# Fitting a helical minibinder to ribosomal protein bL17

A lone aspartate sits in a loop at one end of a helical surface rich in arginine and lysine, with small hydrophobic patches between the charges. This is our site on bL17, a protein of the bacterial large ribosomal subunit.

Target sequence: MRHGVKTSKLQRNASHRRALLANQACSLILNGRITTTLAKAKALRPYVEKLITLAKRGDVHSRRLATATIHNTTAVKRLFDEIAPLCAERKGGYTRIVKLGQRLTDSALVAMIEIIDLPREAAEKEEAPATTEATA

Starting minibinder, 65 residues: GPSSEEQVERDKEAFLALMERPLDPAEAFAGLEEQDEEAEEAYEREMDEIFEQAMGLLERIKAAQ

Backbone model:
Amino acid sequence: MRHGVKTSKLQRNASHRRALLANQACSLILNGRITTTLAKAKALRPYVEKLITLAKRGDVHSRRLATATIHNTTAVKRLFDEIAPLCAERKGGYTRIVKLGQRLTDSALVAMIEIIDLPREAAEKEEAPATTEATA
Amino acid sequence: GPSSEEQVERDKEAFLALMERPLDPAEAFAGLEEQDEEAEEAYEREMDEIFEQAMGLLERIKAAQ
């Protein structure tokens, strides 16, 4: 009875999901595109687009805050030095989600999310198998 | 003085807390996994609001240098 509800479990799960989003943002920034579930792509899109908007400001304070947010200096460098300049004239809508259909094992909807203005040569192609090892 | 430095540090902490809130995803991911349109719209609106607040904090941090 009473307050048996455990909010601490939700907070622990929230921290885990927060880390997943930050890591997926880094993967998207470093690779130009990633494949994930549709739900995760939808959650990731506004997060990355806000990071791009932050990077378009270009100042040192914005860079430091982005580093503290996603914890990957290589991704932040690419975001500020390469991605933001390519998006300079675009006003929002920096990413695109392409639905890829359902996965056979669990019927999850799969999607690819990509940064529209990155040239394909700038995006890392193949030879990045580490992203498929998680059987989660 | 020290109080100015303390205010800048508080603004940085508030910025990080705001960026973490729209990514406190227990409810948002559940709605997004269910493809609940109302949850999706609420998530996007909340993200926009949090980001606007975060950008306001960033402007204060810049002005206090």

The binder presents two helices joined by a loop, and each new design applies script-chosen mutations to the best design so far. All structures and binding effects here are predicted, not measured.

## Design 1: M55D

M55D scores below the starting design. In the binder's second helix, M55 rests against target L54 and R57. Aspartate might seem a good partner for that arginine, but the variant has no reliable pose. Putting a short, charged group beside a leucine probably costs more than it offers.

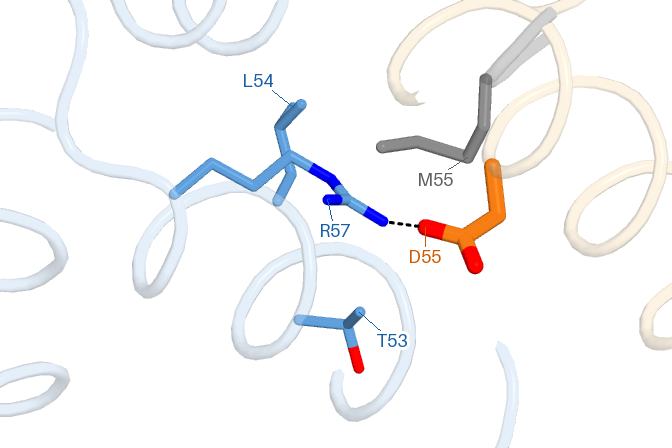
M55D, with the old side chain in gray, the new one in orange, and target T53, L54 and R57 in blue. Here and below, any dashes link polar atoms that lie close in one sampled model; the description keeps to bonds found in a majority of the models.

## Design 2: F15L and E59R

Together, F15L and E59R underperform the start in silico. Binder F15, in the first helix, contacts target L65, while binder E59, in the second, forms a salt bridge with target R57. The mutant cannot be placed with confidence. A smaller hydrophobic surface, charge repulsion or both could be responsible.

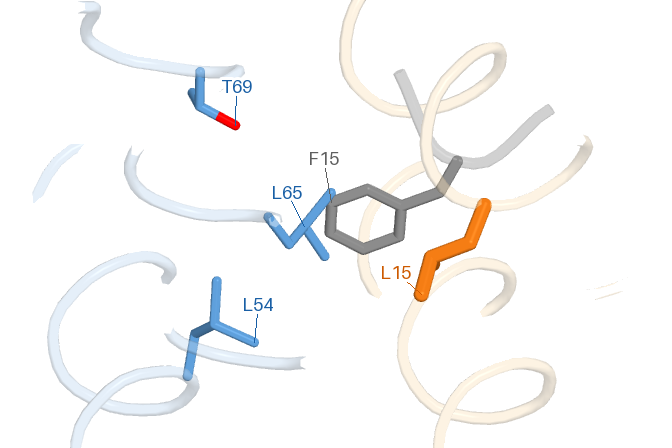
F15L beside target L54, L65 and T69.

## Design 3: F15R

With F15R, the binder scores below the start, which remains the best design so far. The ring that lies against target L65 is gone, and no dependable binding mode emerges. Arginine likely suits neither this hydrophobic spot nor the positive charge around it.

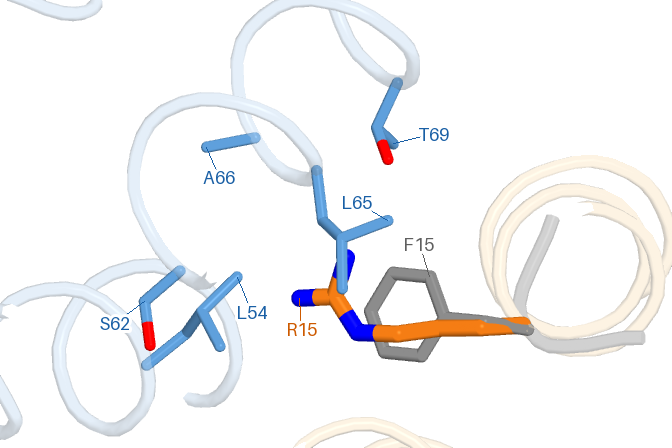
F15R laid onto the earlier pose, near target L54, L65 and T69.

## Design 4: Y43V

Y43V also underperforms the start in silico. From the second helix, binder Y43 covers target A43 and P46 and hydrogen-bonds to that alanine's backbone. The valine variant's placement is uncertain. Valine has less reach, no hydroxyl and a weaker preference for helices, any of which could matter.

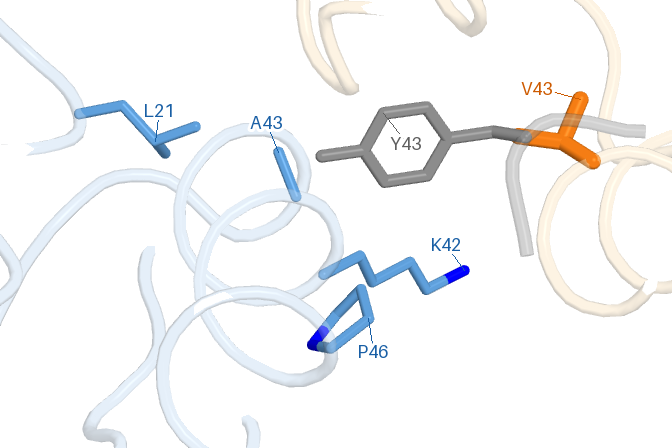
Y43V with target L21, K42, A43 and P46.

## Design 5: L23A and L58Y

The combination of L23A and L58Y scores far above the start, and both mutations carry forward.

In the first helix, binder L23 contacts target R18, L21 and Y47, whereas alanine only grazes target R17 and L21. In the second, binder Y58 keeps leucine's contacts with target R57, H61, S62 and L65, and adds a hydrogen bond to the lone aspartate, target D59. Binder I61 also gains contact with target L65. Tyrosine's blend of packing and hydrogen bonding is an appealing explanation, but the alanine may contribute too.

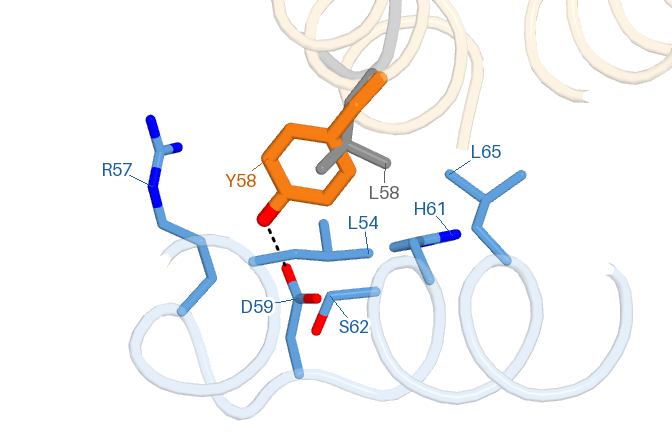
L58Y among target R57, D59, H61, S62 and L65.

## Design 6: F15Y and A23M

Adding F15Y and A23M leaves the binder scoring far below design 5. It adopts a different pose: residue 15 leaves target L65 for target Q102 and L104, hydrogen-bonding to the glutamine's backbone, while binder M23 makes a backbone hydrogen bond to target R120. A hydroxyl in the hydrophobic patch or renewed bulk at position 23 may disfavor the original fit.

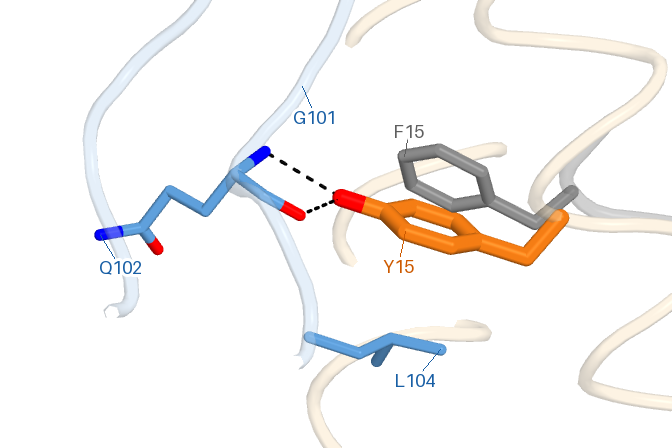
F15Y near target G101, Q102 and L104, with the old binder laid onto the new pose.

## Design 7: E40Q and M47F

In silico, E40Q with M47F underperforms design 5 by a wide margin. Both sit in the second helix, where binder E40 pairs with target K42 and binder M47 nestles against target P46 and Y47. No convincing pose remains, perhaps because a salt bridge is lost or a rigid ring fits less readily than flexible methionine.

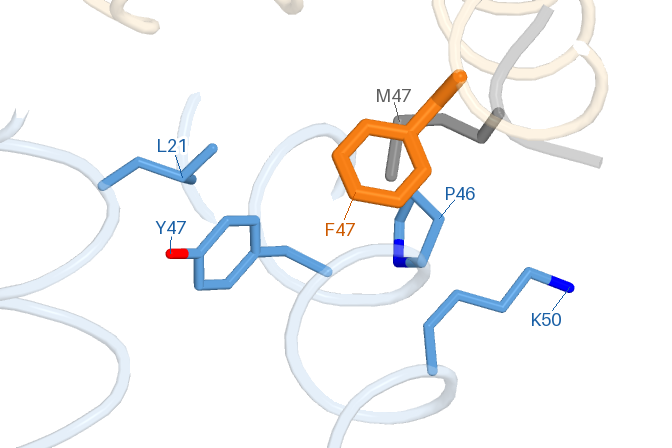
M47F beside target L21, P46, Y47 and K50.

## Design 8: F29M and I61S

F29M plus I61S scores far below design 5. Binder F29, late in the first helix, meets target K40 and A43, while binder I61 touches target L65. The new complex is too uncertain to interpret, though altering hydrophobic contacts at both ends of the interface plausibly loosens it.

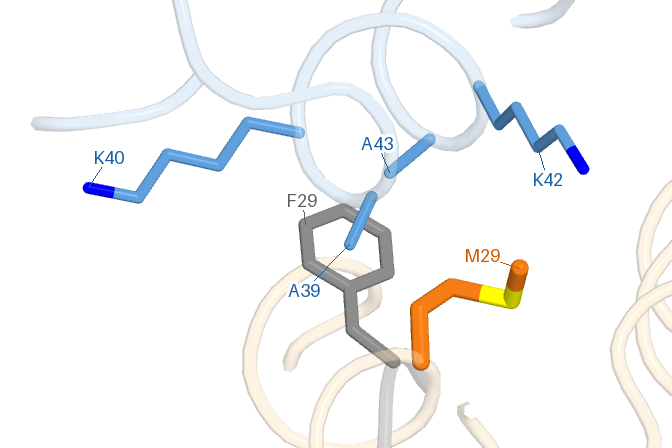
F29M with target A39, K40, K42 and A43.

## Design 9: Y43F and Y58L

Pairing Y43F with Y58L greatly underperforms design 5 in silico. The mutations remove the hydroxyls that bond to the backbone of target A43 and to target D59, respectively, and the binder finds no trustworthy placement. Those bonds may matter, but this design cannot separate them from each other or from the lost ring at position 58.

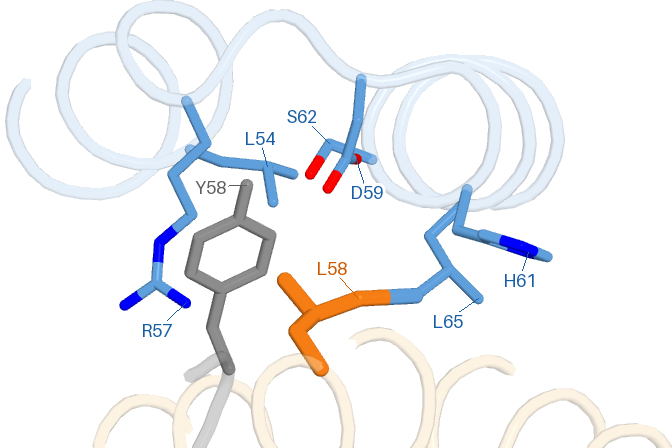
Y58L facing target R57, D59, H61, S62 and L65.

## Design 10: F29Y and K62E

A binder carrying F29Y and K62E scores far below design 5. One mutation adds a hydroxyl to the ring beside target K40 and A43. The other reverses binder K62, which forms a salt bridge with target D59 and touches target H61. No pose is reliable, but local repulsion is one candidate: even a basic target has places unsuited to an acid.

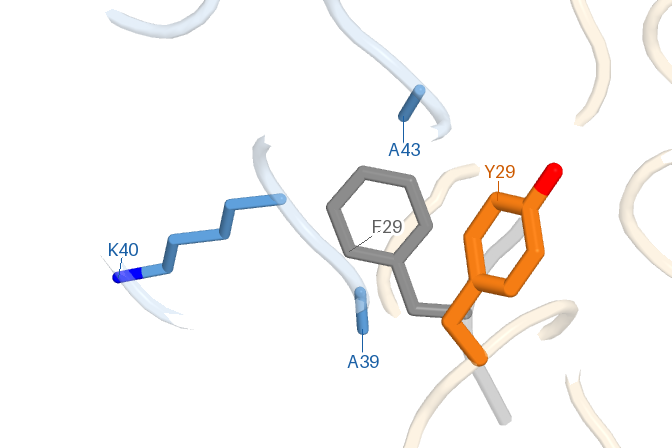
F29Y laid onto the earlier pose, beside target A39, K40 and A43.

## Design 11: M19T

M19T underperforms design 5 in silico. Binder M19, in the first helix, leans on target T69. With threonine the pose changes, and the residue hydrogen-bonds to target R64 while contacting target L65 and A68. Methionine's longer reach may support a better overall arrangement than these new contacts do.

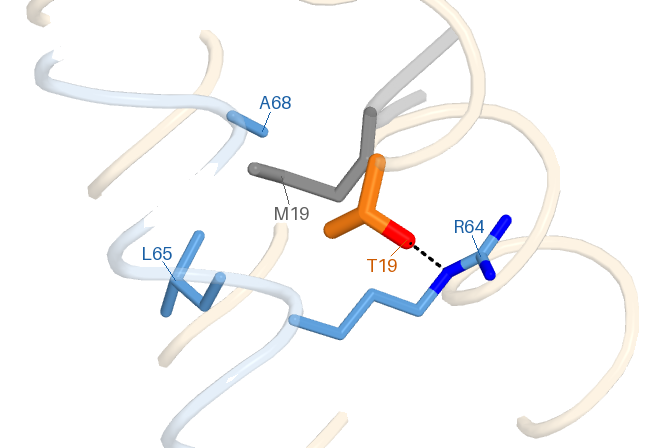
M19T near target R64, L65 and A68, with the old binder laid onto the new pose.

## Design 12: F51Y

The single mutation F51Y scores far below design 5. Binder F51 lies against target K50 and T53 midway along the second helix, and the tyrosine version has no well-defined pose. Only a hydroxyl distinguishes them, suggesting that this spot lacks room or a suitable partner for it.

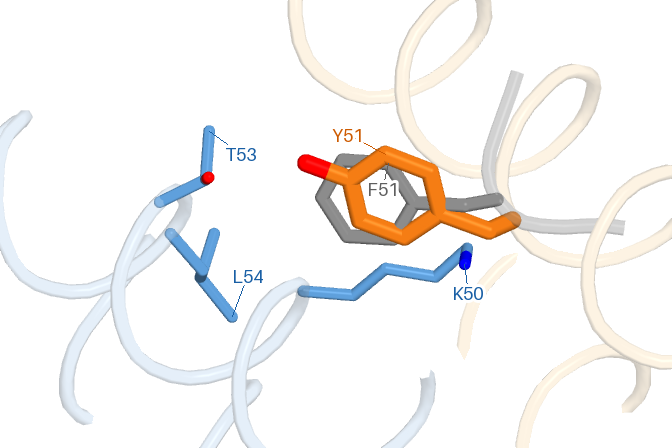
F51Y beside target K50, T53 and L54.

## Design 13: Y58L and E59D

Y58L with E59D underperforms in silico, leaving design 5 the best so far. Binder L58 still touches target R57 and H61 but loses target D59, S62 and L65, and binder I61 shifts from target L65 to target H61. The shorter acid keeps its salt bridge to target R57. That points toward the missing tyrosine, although neither mutation is tested alone.

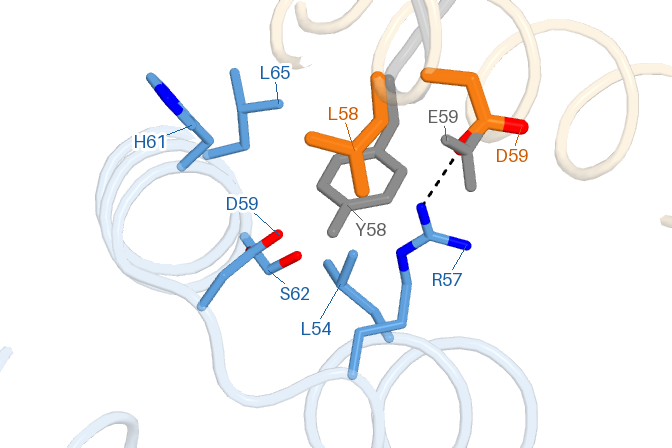
Y58L and E59D with target R57, D59, H61, S62 and L65.

## Design 14: P22M

P22M scores far above design 5 and becomes the best design so far. Binder P22, in the first helix, only brushes target L21, whereas methionine reaches target Y47 and K50. Binder A23 gains contact with target Y47, and binder P25 replaces F29 against target A43. The predicted gain could reflect both added packing and the removal of a proline from within a helix.

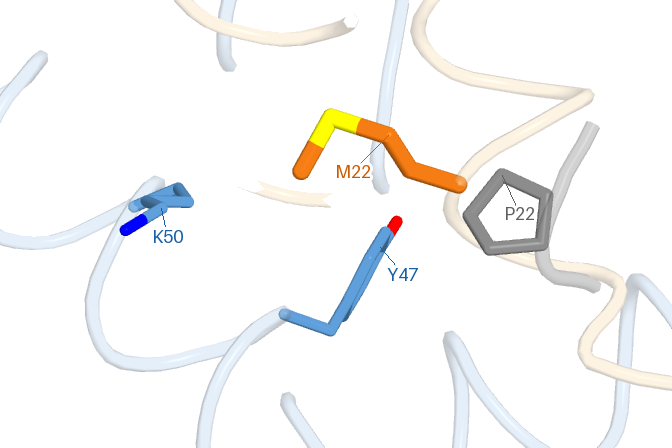
P22M beside target Y47 and K50.

## Design 15: D48E and Q65F

With D48E and Q65F, the binder scores about level with design 14, so neither is kept. Either acid at position 48 in the second helix forms a salt bridge with target K50, and either residue at the binder's C-terminus touches target H61. Retaining the same partners may explain the tie.

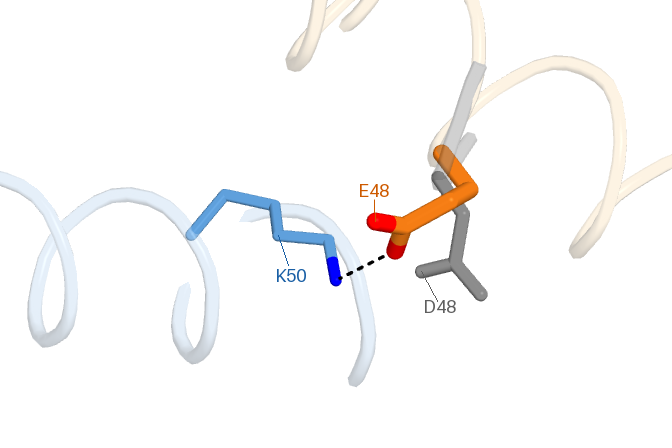
D48E next to target K50.

## Design 16: D24Q and L32Y

D24Q and L32Y together score below design 14. Binder D24 forms a salt bridge with target R17, but glutamine merely skims target A14 and L21. In the binder's loop, L32 contacts target A39, K42 and A43, while tyrosine finds no lasting partner. Binder F29 and E33 lose contacts too, so both charge pairing and packing appear to suffer.

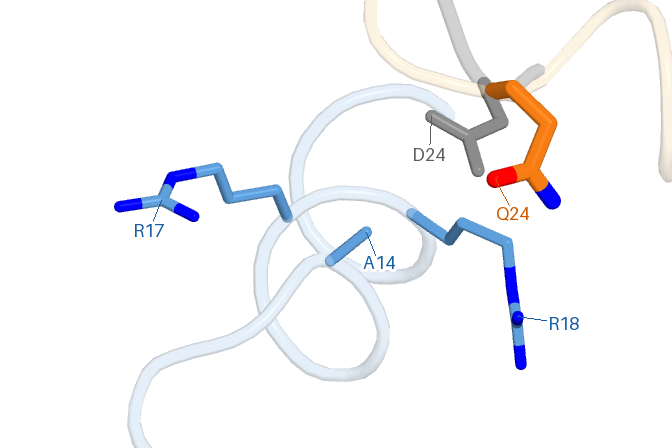
D24Q with target A14, R17 and R18.

## Design 17: E20K

In silico, E20K performs about the same as design 14, which stays the best so far. Binder E20 rests against target R18 from the first helix, and lysine makes no consistent target contact. Tolerance of a full charge reversal suggests that this contact contributes little.

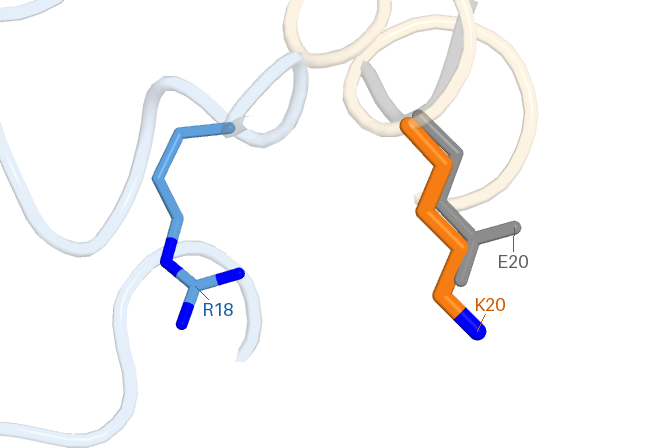
E20K near target R18.

## Design 18: F15I and E59F

F15I combined with E59F heavily underperforms design 14 in silico. Isoleucine still touches target L65, and phenylalanine lies against target R57 but cannot form glutamate's salt bridge. Binder L16 and E20 lose their contacts with target A68 and R18, although others appear. The lost charge pair and the smaller, branched residue at position 15 are both plausible causes.

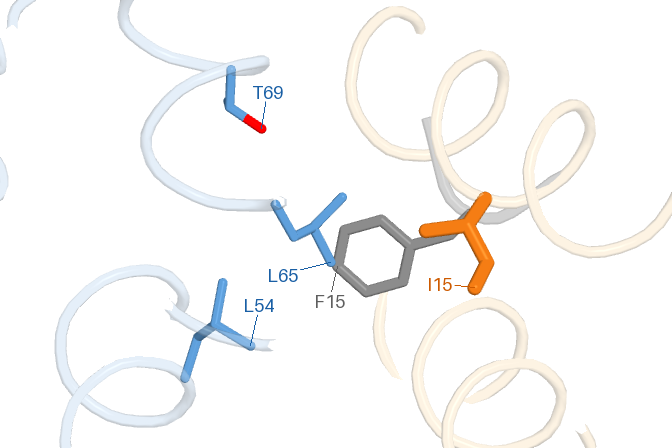
F15I among target L54, L65 and T69.

## Design 19: Y43F and L57A

Y43F with L57A outperforms design 14 in silico, and both are kept. Binder F43 still covers target A43 and P46, so tyrosine's hydrogen bond appears dispensable in this background. Binder position 57, in the second helix, has no stable target contact before or after.

Elsewhere, binder E27 gains a salt bridge to target R17 and binder L16 reaches target T69, while binder A23 and P25 lose the contacts gained in design 14. Contacts at the mutated positions do not explain the improvement.

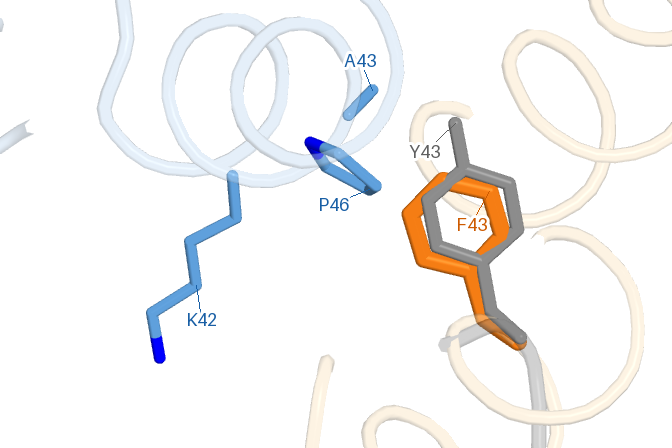
Y43F beside target K42, A43 and P46.

## The final design: P22M, L23A, Y43F, L57A and L58Y

Design 19 is the best overall. It scores far above the start, and its interface is predicted with confidence.

Final sequence: GPSSEEQVERDKEAFLALMERMADPAEAFAGLEEQDEEAEEAFEREMDEIFEQAMGAYERIKAAQ

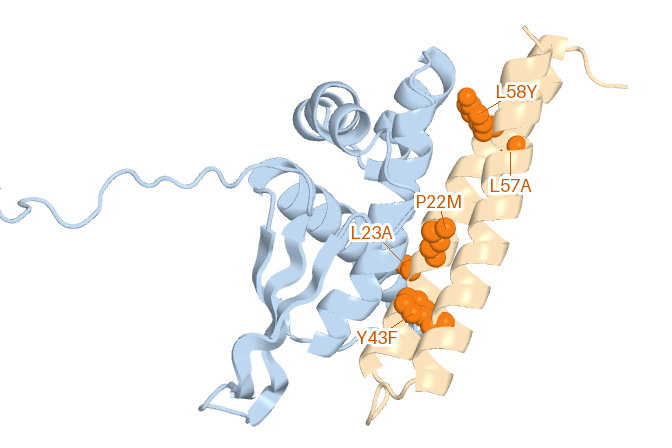
The final complex, with the target in pale blue, the binder in pale orange and the mutated side chains as orange spheres.

## What bL17 wants from a binder

The predictions favor a largely hydrophobic face spanning both helices. On the first, binder F15 covers target L54 and L65, binder M19 meets target T69, and binder M22 reaches target Y47. P22M is the only gain traced to a single mutation, while the small alanine beside it arrives together with Y58.

On the second helix, they favor an aromatic ring at 43 over target A43 and P46, phenylalanine at 51, methionine at 55, and tyrosine at 58 to hydrogen-bond with target D59. Binder M47 and I61, along with F29 on the first helix, add packing, though the evidence for these three and Y58 comes from paired mutations.

Around that face, the favored design matches charges locally. Binder acids at 24, 27, 40, 48 and 59 pair with target R17, K42, R45, K50 and R57, while binder K62 pairs with target D59. Positions 20 and 65 look permissive, and 48 appears to accept either acid.

The predictions argue against arginine at 15, aspartate at 55, short branched residues at 19 or 43, and a hydroxyl on the ring at 51. More tentatively, they also discourage removing or reversing the charges at binder positions 24, 40, 59 and 62.